# Minibinder design against a DUF192 domain-containing protein

The target is a DUF192 domain-containing protein from Bacillota.

Target sequence: MALINLSNHRTLANSLFKADTFWKRFKGLMFTKELSADCGLQIHPCRSIHTFFMNYTIDVLYLDDKNRVIAIDHKMKPYKLGKYYKASQSVIELPAGRASETNTNIGDQLEIQH

Starting binder sequence: QITAEELYKQLAAREGKEFAFLAAVMKLGAELIKKGGKVDESFKNSLRSLYRDFAEEVAEEDEGDEMSEEDEERLIDGFAKMIAKMKKAEQ

Structure prediction before any mutation:
Amino acid sequence: MALINLSNHRTLANSLFKADTFWKRFKGLMFTKELSADCGLQIHPCRSIHTFFMNYTIDVLYLDDKNRVIAIDHKMKPYKLGKYYKASQSVIELPAGRASETNTNIGDQLEIQH
Amino acid sequence: QITAEELYKQLAAREGKEFAFLAAVMKLGAELIKKGGKVDESFKNSLRSLYRDFAEEVAEEDEGDEMSEEDEERLIDGFAKMIAKMKKAEQ
């Protein structure tokens, strides 16, 4: 799967993985050494995240039920607890700096391509 | 530095079983710290019991959704180390 920003036609990830069960969502990227530059993780359903036991910084996009960006945590550090976003239905975790690199902003429309 | 009690309160205010599990872990940690207890194998067994309770509930709802035994132990060790560090910082 690929993640595309439809608002500016930039690619956010060429390989998007999905965590849609309890332990997959809880584990997320825990204990991993890195997130490859072309990879991302979708956590679904999700309204808030944590970075406990993470080994690197990530970018976090919070998406509503139409895949519109409603909030962004840039370069979120390990061992942090994110804000709770009631309107969030899905969260995208990306390599640190990817949101800025792709000029991705709050209000942008995203698309997951199969 | 956030204390174990403060982190427990933030986690307990959140919806979802993932945060309920974390809240329960931090509650055990906060209680141990308040009593001046040791982060030892007995405490880790309490964490394993808590993990097992949540894993059983999850298994009823999400078939095949489980952590490996290796990942489970990494998680228990990680929580124990985190709580030990918080205990030392709260002295």

All structures and outcomes here are computed predictions, not measurements.

1. K17A/R74K changes binder Lys17, which rests on target Phe22, and Arg74, which contacts target Phe31 and hydrogen-bonds to its backbone. Computed binding is essentially unchanged, so the starting design remains the incumbent. Both new residues still reach those rings, and the lost hydrogen bond appears to matter little.

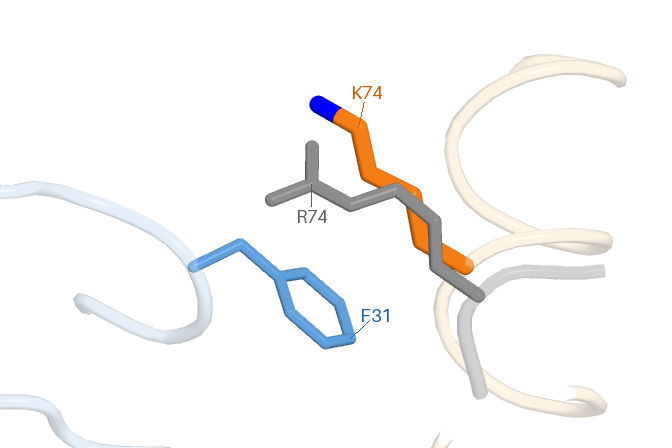
R74K beside target Phe31, with the old side chain in gray, the new one in orange and the target in blue. In every panel, a dashed line is a polar contact in that particular model; only those that persist from model to model count as bonds in the text.

2. F54V/D62N alters binder Phe54, which grazes target Trp23, and Asp62, which grazes target Thr21 and Phe22. The variant is predicted to bind worse. Val54 settles against target Phe22 and Trp23, but binder Leu7, Leu11 and Arg14 lose contacts elsewhere, which may outweigh the gain.

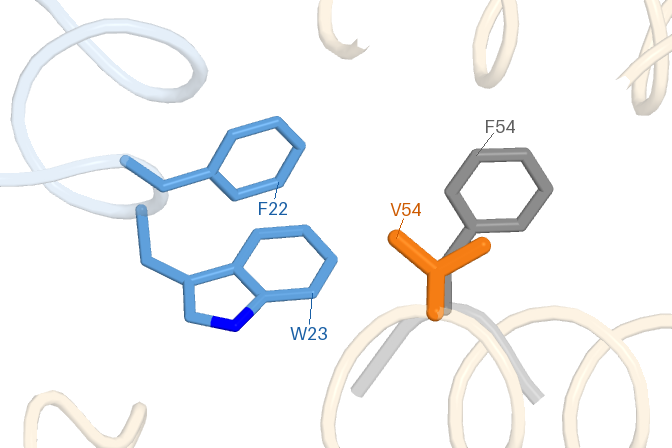
F54V with target Phe22 and Trp23.

3. Q10E/G64E replaces Gln10 in the binder's first helix, lightly touching target Leu81, and Gly64, a loop residue with no steady partner. Computed binding goes up, and this variant becomes the incumbent. Neither glutamate forms a new contact, so the contacts do not explain the gain.

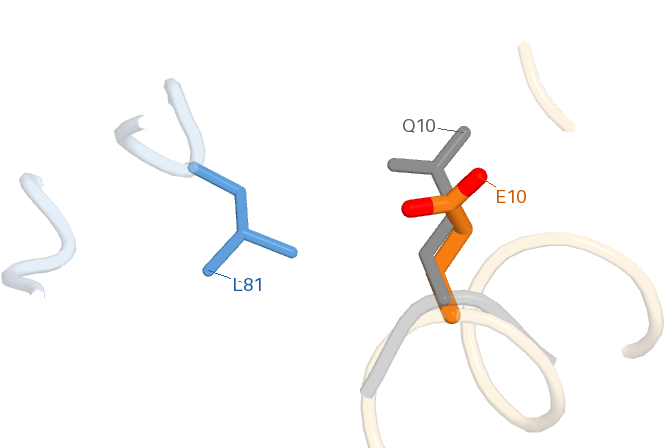
Q10E near target Leu81.

4. R14A/V58A/R74K shortens three binder residues. Arg14 lies against target Leu81 and hydrogen-bonds to Ser48 and the Gly82 backbone, while binder Val58 and Arg74 touch target Phe22 and Phe31, respectively. The result is a poorer predicted binder. Ala58 and Lys74 keep their partners but Ala14 has none, making the loss of Arg14 the likeliest cause.

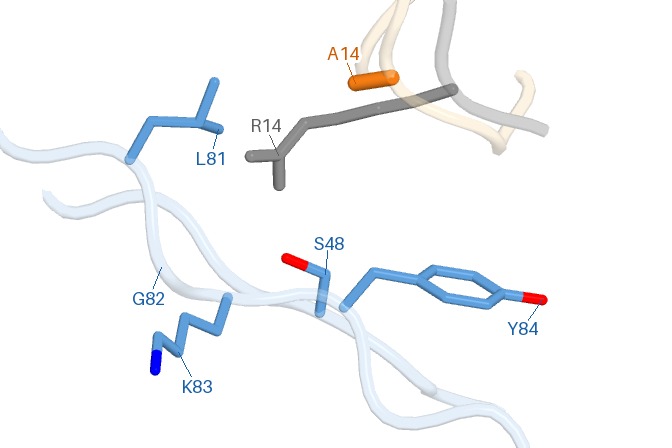
R14A with target Ser48, Leu81 and Gly82.

5. E18K/E66Y changes binder Glu18, which lies against target Phe22 and Phe26 and forms a salt bridge with Arg25, and binder Glu66, which brushes target Trp23. Computed binding goes down. Lys18 keeps the ring contacts and hydrogen-bonds to the target's Ser48 backbone, but replacing the salt bridge with a like charge is probably costly.

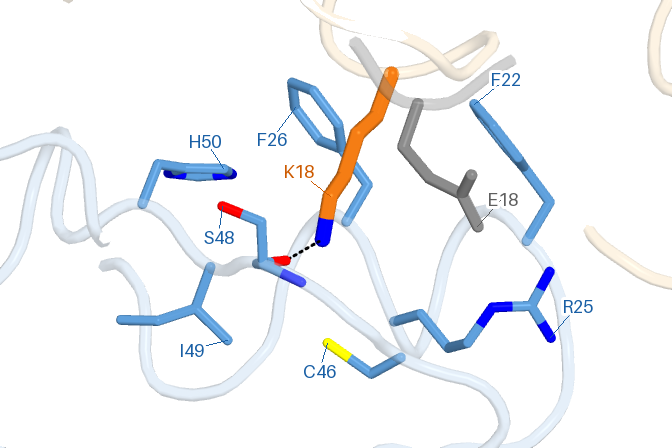
E18K among target Phe22, Arg25, Phe26 and Ser48.

6. E18W/A55Y/V58M enlarges binder Glu18, the partner of target Arg25, and two third-helix residues: Ala55, near target Trp23, and Val58, on target Phe22. This variant is predicted to bind far more weakly. Trp18 reaches target Phe22, Trp23 and Phe26, but the salt bridge disappears and binder Phe21 loses its hold on the latter two. The bulky indole may displace a useful neighbor.

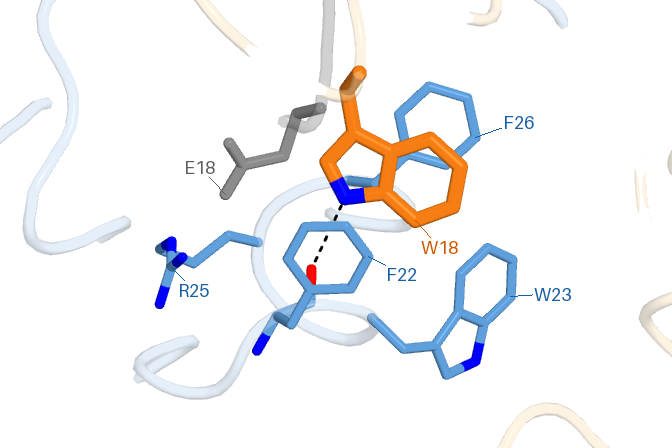
E18W with target Phe22, Trp23, Arg25 and Phe26.

7. E15F/L75E replaces binder Glu15, which bonds to target Arg47 and Tyr84, and fourth-helix Leu75, nestled against target Phe26, Met30 and Phe53. Computed binding goes down sharply. The binder shifts, Phe15 has no partner, and Glu75 pairs with target Lys27. A carboxylate probably suits leucine's hydrophobic site poorly, though either substitution could contribute.

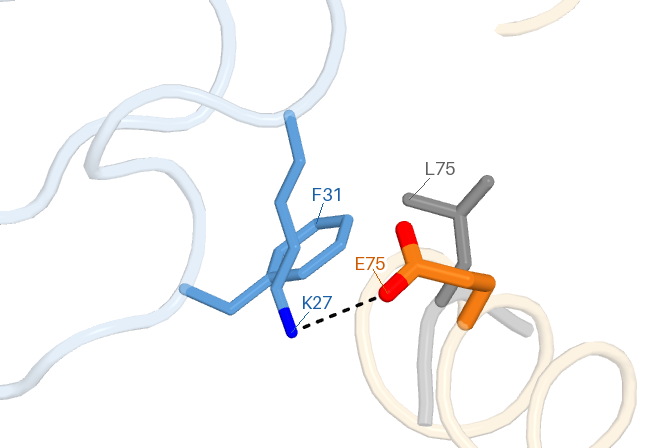
L75E with target Lys27 and Phe31, the old binder overlaid on the new pose.

8. E18Y/Y51R/A55R changes the binder's salt-bridging Glu18, along with Tyr51 and Ala55, which respectively rest on and skim target Trp23. It is a much poorer predicted binder. Tyr18 hydrogen-bonds to target His50 but gives up Arg25 and Phe22, while the new arginines stay beside Trp23. The lost bridge and the added charge at an aromatic patch may both hurt.

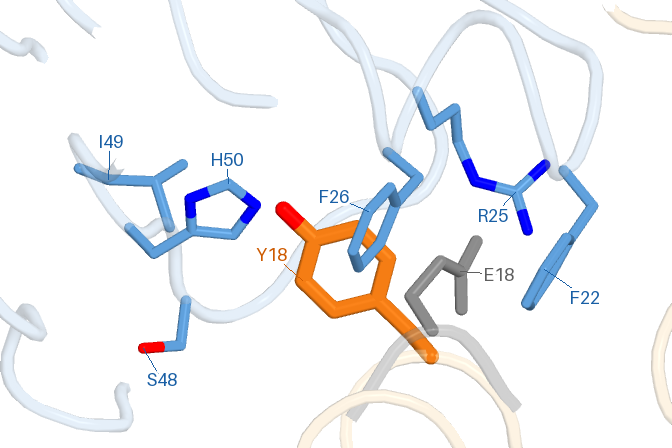
E18Y with target Phe22, Arg25, Phe26 and His50.

9. R14G/D65L alters two binder loop residues: Arg14, bonded to target Ser48 and Gly82, and Asp65, hydrogen-bonded to the backbone of target Phe22 and Trp23. The variant is predicted to bind far worse. The pose moves, Gly14 loses contact, and Leu65 makes only a hydrogen bond from its backbone to target Trp23. The old polar side chains plausibly held the binder in register.

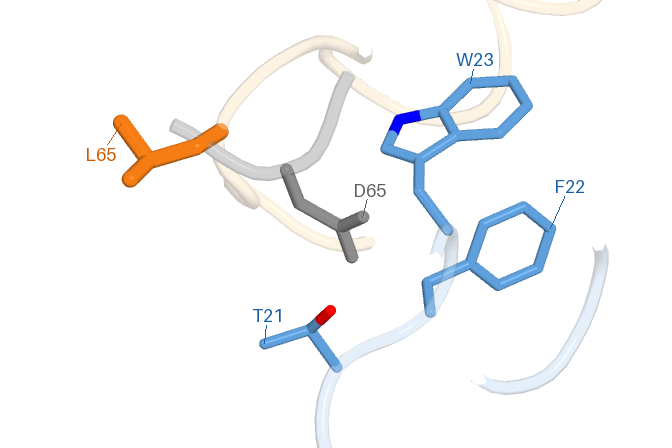
D65L beside target Thr21, Phe22 and Trp23.

10. F19Y/M67E changes binder Phe19, seated against target Ser48, Ile49 and Leu81, and binder Met67, on target Trp23. Computed binding goes down steeply. Tyr19 hydrogen-bonds to target Ser48 but leaves Ile49, and Glu67 gains a salt bridge to target Lys27. The new bonds may not repay the cost of stripping water from polar groups at these hydrophobic sites.

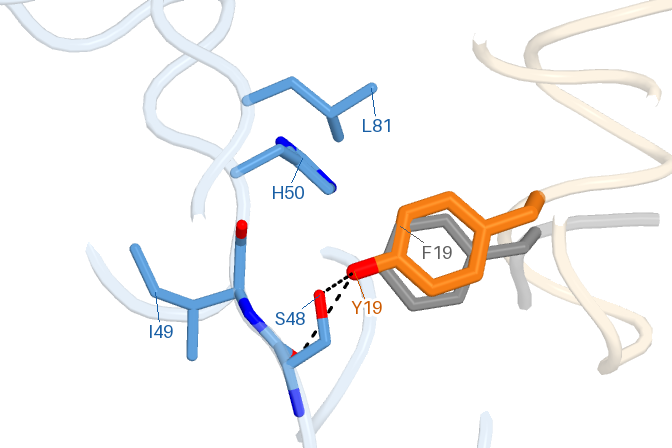
F19Y with target Ser48, Ile49, His50 and Leu81.

11. E15K/L22I/D71V replaces binder Glu15 and Asp71, salt-bridged to target Arg47 and Lys27 respectively, and binder Leu22, which sits among target Phe26, His50 and Phe52. The variant is predicted to bind much more weakly. Ile22 keeps the same partners, whereas Lys15 and Val71 have none. Lost charge pairing is a likely cause, though isoleucine's branching could also disturb the helix.

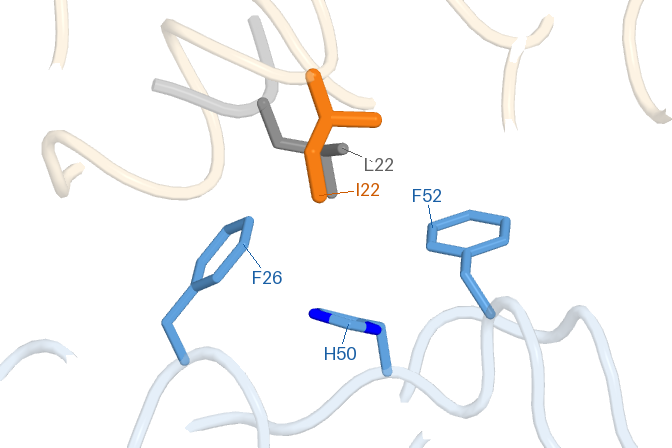
L22I among target Phe26, His50 and Phe52.

12. V58L/D62S alters binder Val58, on target Phe22, and Asp62, which just reaches target Thr21. The result is a poorer predicted binder. Leu58 adds target Trp23 and Ser62 makes no steady contact, which leaves the decline without a clear explanation.

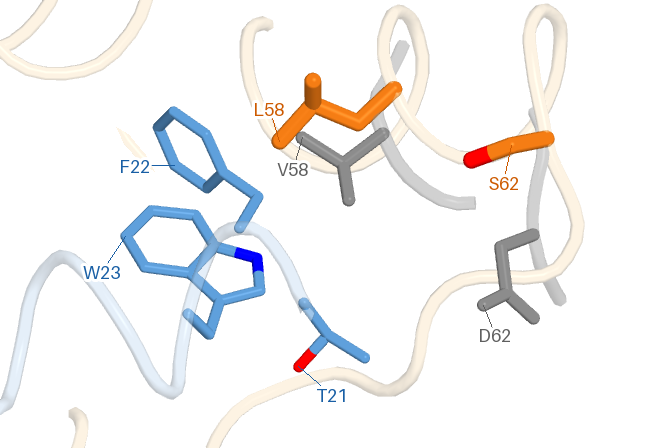
V58L and D62S with target Thr21, Phe22 and Trp23.

13. L11F/R14K changes two binder residues that lean on target Leu81, with Arg14 also bonding to target Ser48 and Gly82. Computed binding goes down. Lys14 preserves those contacts and Phe11 reaches target Phe52, but binder Leu22 and Phe19 lose target Phe52 and Ile49, respectively. The larger ring may crowd the binder's second helix.

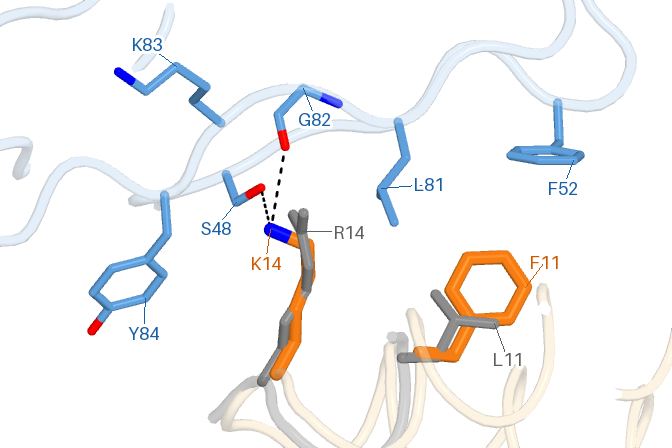
R14K and L11F with target Ser48, Phe52, Leu81 and Gly82.

14. L22Y/F79I/K87Q replaces binder Leu22, among target Phe26, His50 and Phe52; binder Phe79, on target Phe53; and binder Lys87, which has no steady partner. This variant is predicted to bind more tightly and becomes the incumbent. Tyr22 keeps leucine's partners and adds target Phe53, which Ile79 still touches, while binder Glu18 trades target Arg25 for a hydrogen bond to His50. Tyrosine may fill the aromatic patch better, although its effect is not isolated.

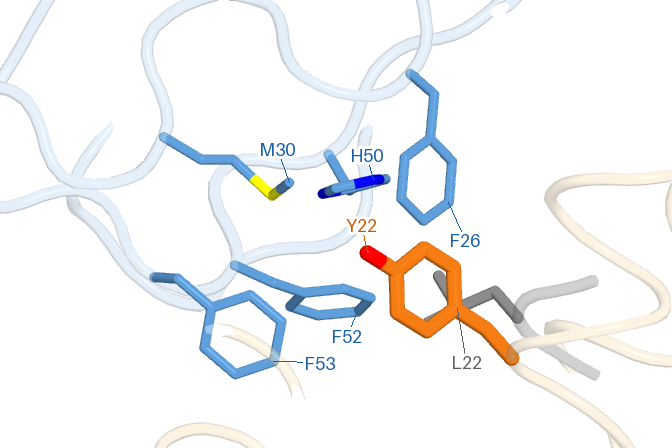
L22Y with target Phe26, His50, Phe52 and Phe53.

15. V25A/D53E changes residues in the binder's second and third helices, neither in steady contact with the target. The variant is predicted to bind worse. The new residues also lack partners, yet binder Leu7, Leu11 and Arg14 lose contacts, suggesting an indirect effect on how the helices sit.

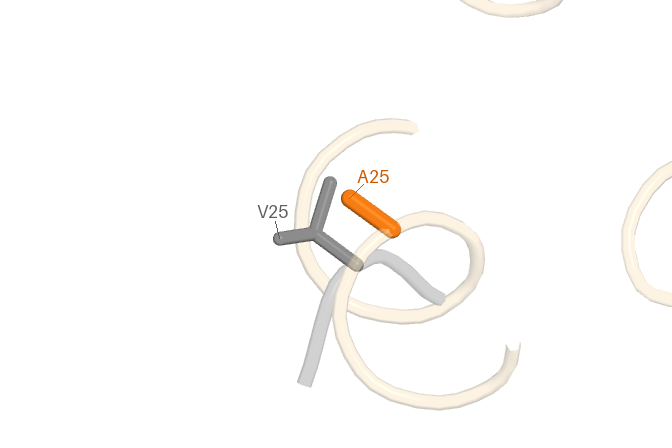
V25A, with no target residue close enough to draw.

16. E6K/V25A/D71E alters binder Glu6 and Val25, both without steady target contacts, and Asp71, salt-bridged to target Lys27. Computed binding goes up, and all three substitutions are kept. Glu71 maintains the bridge, binder Arg14 gains target Tyr84, and binder Asp62 hydrogen-bonds to the target's Phe22 backbone. The longer acid may allow better seating, but credit cannot be assigned, and V25A also appears in the poorer variant 15.

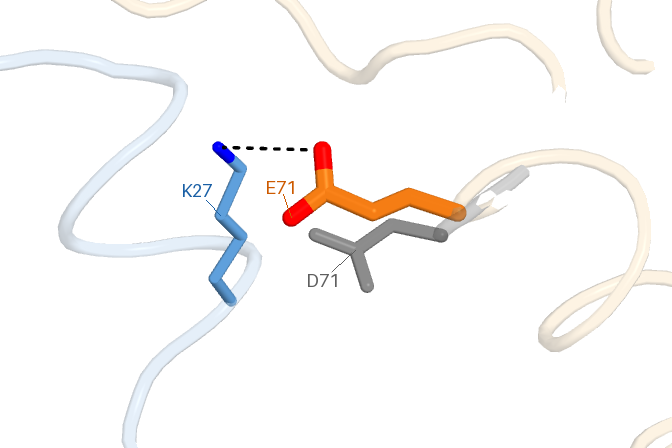
D71E beside target Lys27.

The best design is variant 16, which carries E6K/Q10E/L22Y/V25A/G64E/D71E/F79I/K87Q and is predicted to bind far better than the start, with a confidently modelled interface.

Final binder sequence: QITAEKLYKELAAREGKEFAFYAAAMKLGAELIKKGGKVDESFKNSLRSLYRDFAEEVAEEDEEDEMSEEEEERLIDGIAKMIAKMQKAEQ

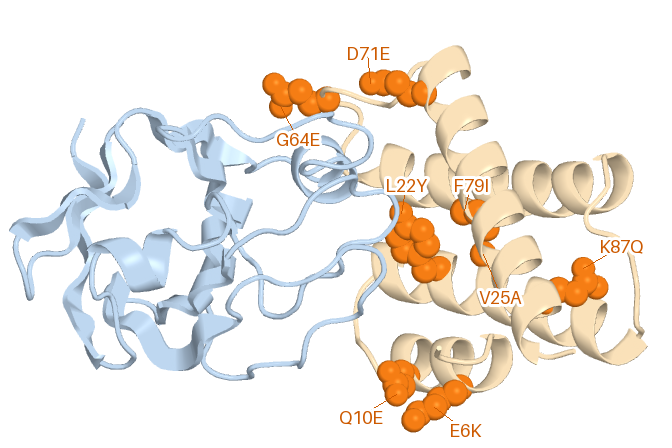
The final complex, with the target in pale blue, the binder in pale orange and side chains that differ from the start as orange spheres.

The predictions favor a binder that covers the target's aromatic surface with hydrophobic side chains. Binder Tyr22, Leu75 and Ile79 cover the patch formed by target Phe26, Phe52 and Phe53, while binder Leu11 and Phe19 meet target Leu81. Binder Tyr51, Phe54, Val58 and Met67 surround target Trp23. Around this core, the favored polar residues are Arg14 for target Ser48 and Gly82, Glu18 for target Arg25 or His50, Asp65 by target Thr21, and an acid at binder position 71 for target Lys27.

Because substitutions come in groups, advice on single positions is tentative. The predictions disfavor variants that truncate binder Arg14, make position 18 basic or aromatic, or add polarity at positions 19, 51, 67 or 75, even when a new hydrogen bond or salt bridge forms.